Point mutations in a nanobody designed against an Actinomycetes HIT family hydrolase

The target was a HIT family diadenosine tetraphosphate hydrolase from Actinomycetes.

Target sequence: MSESETGRDTEGPGGTNGTESASETLFERIIAREIPADIVYETDTTLAFRDISPQASTHVLVVPKARHRTVADLAAADPGLLAEVVATAAKVAELEGLHDGYRIVFNTGPDAGQTVFHVHAHVLGGEQLGHFGRSSQ

Starting nanobody (VHH), numbered sequentially along the chain: QVQLVESGGGLVQPGGRLRLSCAASGFLSSLDVVQWYRQSPGTERELVAAIWIESGKADYGDSVKGRFTISRDNAKTTVYLEMNSLKPEDTATYYCSAWRGDDLYWGRGTQVTVSS

Structure prediction before any mutation:
């Protein structure tokens, strides 16, 4: 059975199937330190790193090291790990000095802006955040 | 569908330089991050450099830091790897790869050989 229709796992000319896990996510590569990121905090089961295109004065992504596609999937499969992700997000907020408030956001699906299907919590803060609900762009 | 094509490899003397190119068949602006990897026979693939396309933020493997520079052109169609002060241990097949969301693309590789 073919694992990819999108050019994922397209081997190099030397026949290298170097990505032994064709299904690895971008965030799994960051966890493995194969793609650079500004790591803020790490536990045995979670990693926190700065978003490369921040949308607030503090914008940190918190991911479980075990892959789950969405927060709903994670909640169903491993609620304890979801709790750990949220706990790491709160710890990041503390480390970032967000004592006057912060927002934890899980985007699910393309309409919510999810492009990497490896669950991640956005920790946003460090300024007055706007209200949400109606997309303005 | 994104296709990546590397070019610029070749034979060079120690201390020399080369510039590798990775051309994308679409626009780089649809890609999140582009990376260069290298692999010598009998070794595991080694990260050389990475660049986040939107911000231009780059990082490097320890073995090449200070000698190699990754960049992207203004048209956002090509990523470059400028390789300076080349050493025999830089001899490898160099591969370009790129992420777009969950999709990972690989180029076919270009050979770099550093020998006197």

All structures and binding outcomes were computed from models of the interface, and none was measured.

The first mutant, S55A in CDR2, was in a word neutral for predicted binding. The serine had only grazed target I52, whereas alanine packed against it, but binder A50 lost its contact with target P36. These changes may have offset each other, and the starting design remained the template.

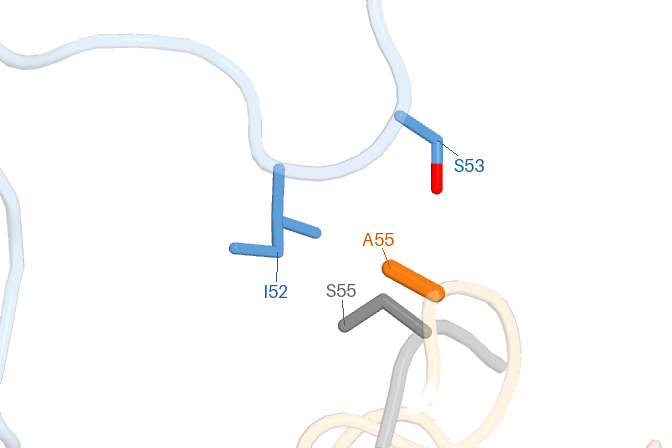
S55A with target I52 and S53, showing the old side chain in gray, the new one in orange and target residues in blue. These views use one predicted model apiece and draw its polar contacts as dashes; a bond that most other predictions lack is treated as absent in the text.

Relative to the template, W99L in CDR3 was predicted to bind far worse. The tryptophan had rested against target E24, T25, L26, R29 and I35, and the mutant could not be placed reliably. Leucine was probably too small to cover the surface spanned by the indole ring, and W99 was retained.

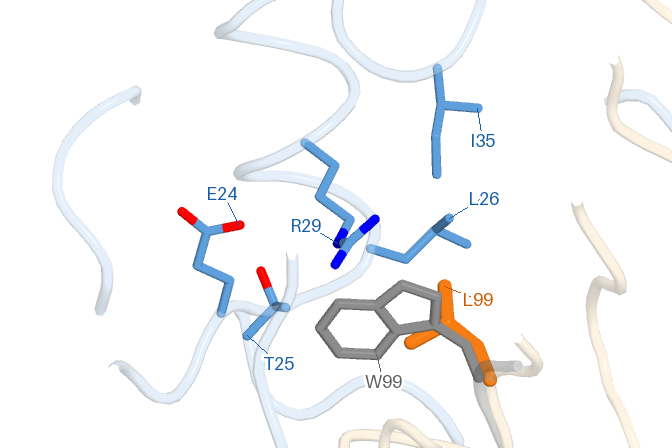
W99L with target E24, T25, L26, R29 and I35.

Bearing E54N in CDR2, the nanobody was expected to bind less strongly. The glutamate had made only marginal contact with target S53, and the mutant had no dependable binding geometry. The contacts did not explain the decline, and the mutation was dropped.

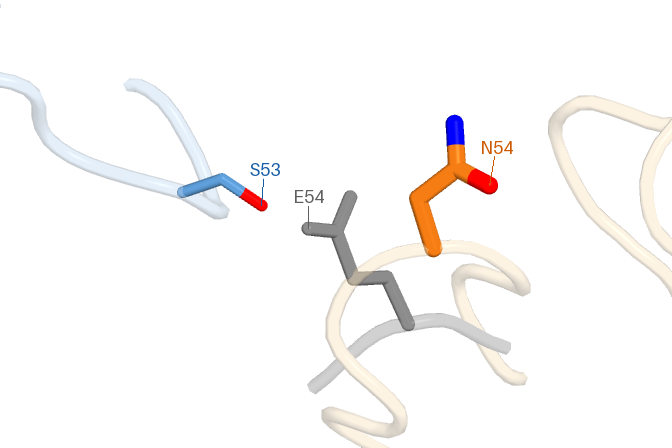
E54N beside target S53.

For L104R in CDR3, the computed verdict on binding was strongly favorable. Leucine had scarcely reached target T19 and R29, whereas arginine packed against target E24 and formed a salt bridge with it, which apparently outweighed the nearby positive charge of R29. The nanobody also shifted. Its Y37 gained a hydrogen bond to target E34, and its W52 gained packing against target P36 and a hydrogen bond to that residue's backbone. Binder A50, W52 and W99 lost contact with target P36, L26 and I35, respectively. This mutant became the template.

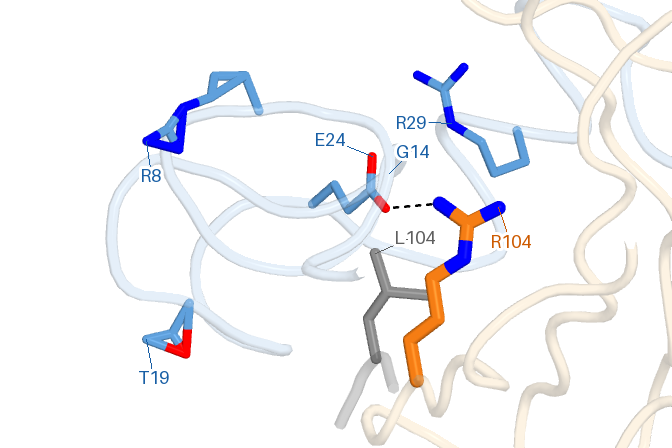
L104R with target R8, G14, T19, E24 and R29.

The predicted effect of D102P in CDR3 was, in short, severely damaging. The aspartate had formed a main-chain hydrogen bond with the backbone of target T115, hydrogen-bonded to the backbone of target F117 and packed against that residue. The mutant yielded no reliable complex and was discarded. Proline lacks both an amide hydrogen and a polar side chain, and probably could not sustain this arrangement.

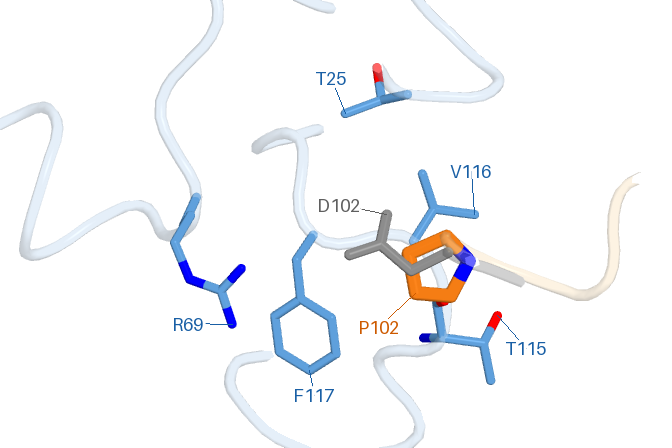
D102P laid onto the template's pose, with target T25, R69, T115, V116 and F117.

Compared with the template, D103S in CDR3 was predicted to bind about equally well. The aspartate had only brushed target S21, and serine made no persistent contact, although the nanobody moved and its W52 regained target L26. The position appeared to contribute little directly, and the template was unchanged.

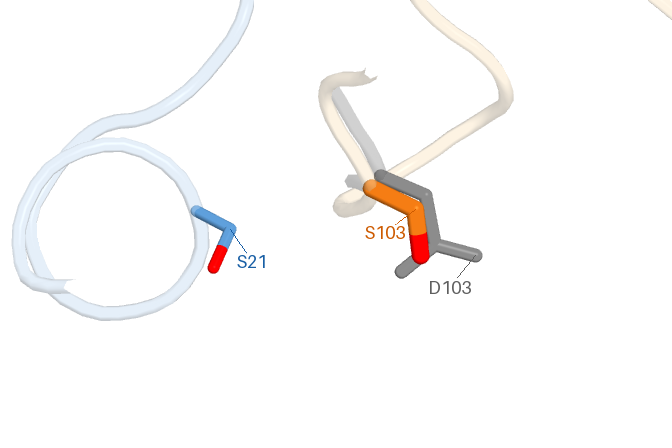
D103S beside target S21.

With S55N in CDR2, the nanobody bound more strongly in the model. Serine already packed against target I52 in this template, and asparagine did so too, with a shift in the binding orientation. The larger side chain may have fitted better, but the contacts gave no clear cause. S55N was carried forward with L104R.

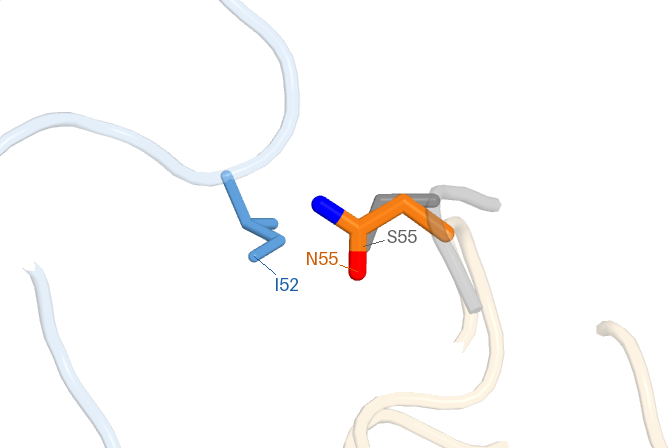
S55N beside target I52.

The binding prediction for E54V in CDR2 was favorable. Glutamate had barely reached target S53, whereas valine packed against target I52 as the nanobody repositioned. Because asparagine had fared worse here, albeit on an earlier template, the benefit more likely came from hydrophobic packing than from removal of the charge alone. E54V joined the template.

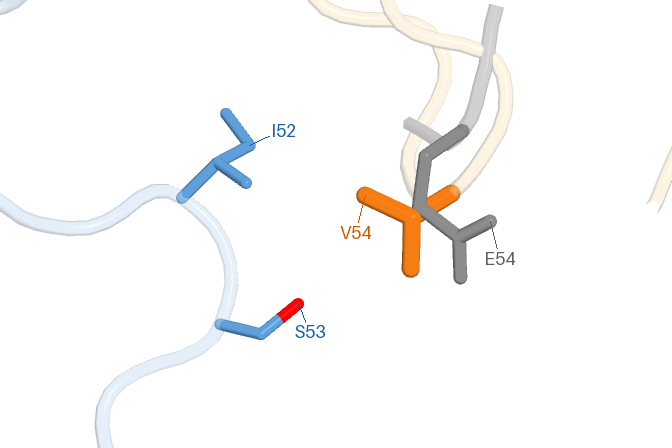
E54V with target I52 and S53.

Put briefly, D102F in CDR3 was far worse for predicted binding. Aspartate had hydrogen-bonded to the backbone at target T115 and F117, while the mutant could not be positioned with confidence. Together with the proline result, this suggested that the site needed a compact polar residue, for which a bulky aromatic ring was no substitute. D102 was kept.

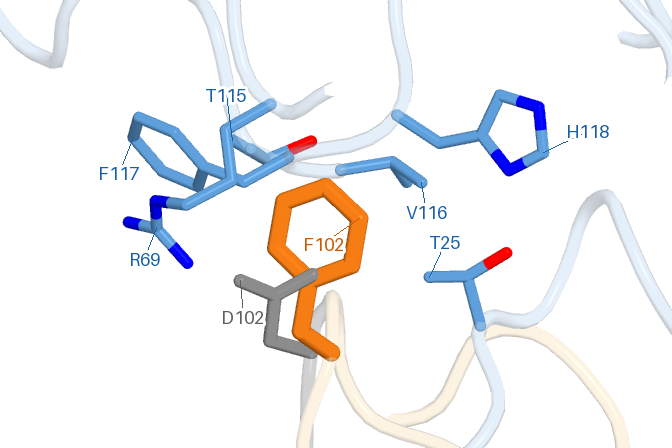
D102F laid onto the template's pose, with target residues including T115, V116, F117 and H118.

Against the template, K57G in CDR2 was expected to bind worse. Lysine had lain along target P36, A37 and I52 and formed a salt bridge with target D38, whereas glycine kept only a glancing contact with P36. A new contact between binder D103 and target T19 apparently did not make up for the missing side chain, and the mutation was rejected.

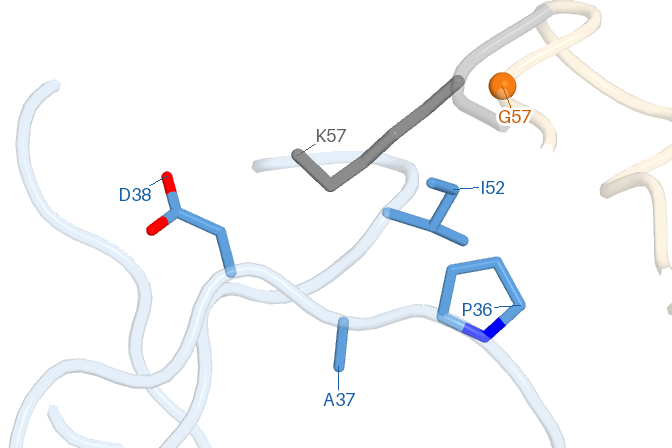
K57G with target P36, A37, D38 and I52.

Carrying D59E in CDR2, the nanobody had weaker predicted binding. Both acids packed against target P36, but in the mutant binder K57 lost its packing against target A37 and its salt bridge with target D38. The longer glutamate may have disturbed the neighboring lysine despite preserving the charge. D59 stayed in the template.

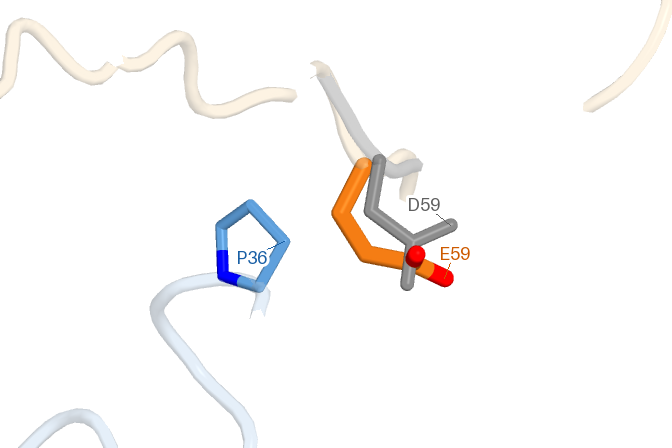
D59E beside target P36.

For the CDR3 reversion R104L, the modeled effect on binding was unfavorable. The salt bridge with target E24 disappeared, and leucine only skimmed target D9 and R29. Binder Y37 gained a hydrogen bond to target R29, but binder D32 and W106 lost contact with target L26 and G12, respectively. This supported a role for the charge pair, and arginine was retained.

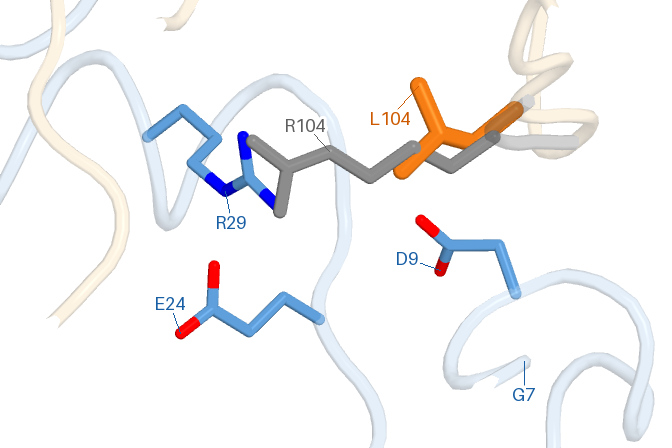
R104L with target G7, D9, E24 and R29.

Q35E in CDR1 was, in sum, a large setback for predicted binding. Glutamine had hydrogen-bonded to the backbone of target E34 and packed against target I35, whereas glutamate formed a salt bridge with target R29. Binder Y37 switched its hydrogen bond from target E34 to R29, and binder W99 gained target A22, while binder K57 lost target A37 and D38. Unlike an amide, a carboxylate cannot donate a hydrogen bond, and the new charge pair seemingly came at the expense of a better network. The mutation was not kept.

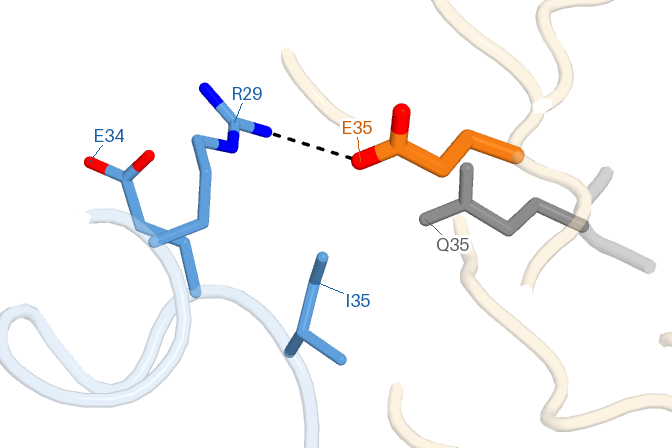
Q35E with target R29, E34 and I35.

Relative to the template, G101S in CDR3 had about the same computed binding strength. Glycine had lightly touched target L26, T115 and V116, and serine packed against T115, while binder K57 lost its salt bridge with target D38. Either the changes balanced or that bridge alone mattered little. The template remained as it was.

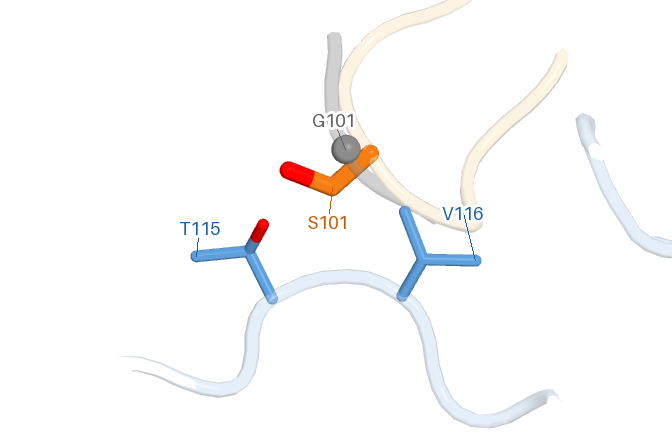
G101S with target T115 and V116.

With W52V in CDR2, the nanobody was predicted to bind much less strongly. Tryptophan had covered target L26, I30, I35, P36 and I52 and hydrogen-bonded to the P36 backbone, but valine reached only P36 and I52. Binder D32 and N55 also lost their packing against target L26 and I52, respectively, and binder K57 lost its salt bridge. The site appeared to need the indole's breadth and hydrogen-bond donor as well as its hydrophobicity, and W52 was retained.

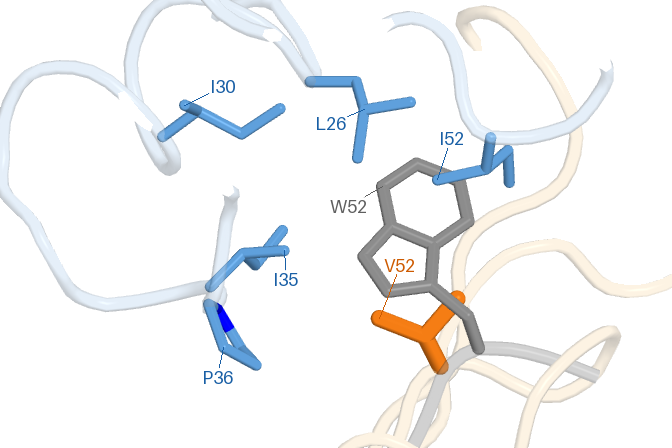
W52V with target L26, I30, I35, P36 and I52.

The best design combined E54V, S55N and L104R. Its interface was modeled with confidence, and it was predicted to bind far better than the starting nanobody.

Final sequence: QVQLVESGGGLVQPGGRLRLSCAASGFLSSLDVVQWYRQSPGTERELVAAIWIVNGKADYGDSVKGRFTISRDNAKTTVYLEMNSLKPEDTATYYCSAWRGDDRYWGRGTQVTVSS

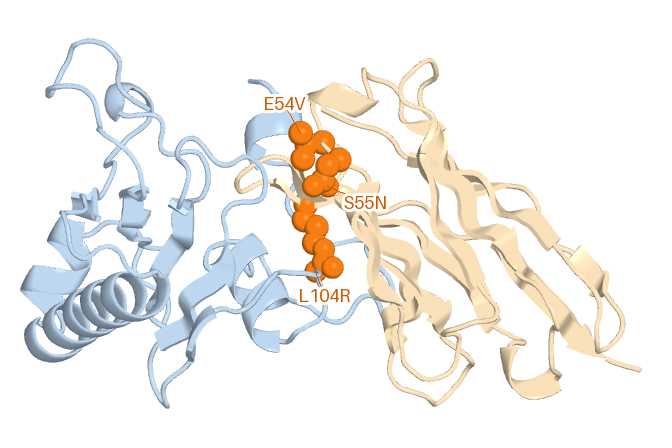
The final complex, with the target in pale blue, the nanobody in pale orange and the E54V, S55N and L104R side chains as orange spheres.

Overall, the predictions favored a binder with broad aromatic side chains at W52 and W99, the first covering the target's hydrophobic patch of L26, I30, I35, P36 and I52, and the second its surface from E24 to R29. They also favored polar residues that engaged the target backbone, namely a neutral amide at Q35 and a short acid at D102. Around these, the preferred binder residues were arginine at 104 opposite target E24, valine at 54 and asparagine at 55 against target I52, and a long, positive lysine at 57 with aspartate beside it at 59. The serine mutations at binder positions 101 and 103 made little difference. The predictions argued against shrinking either tryptophan or K57, placing proline or phenylalanine at 102, using asparagine at 54, lengthening D59, or trading the backbone hydrogen bond of Q35 for a salt bridge.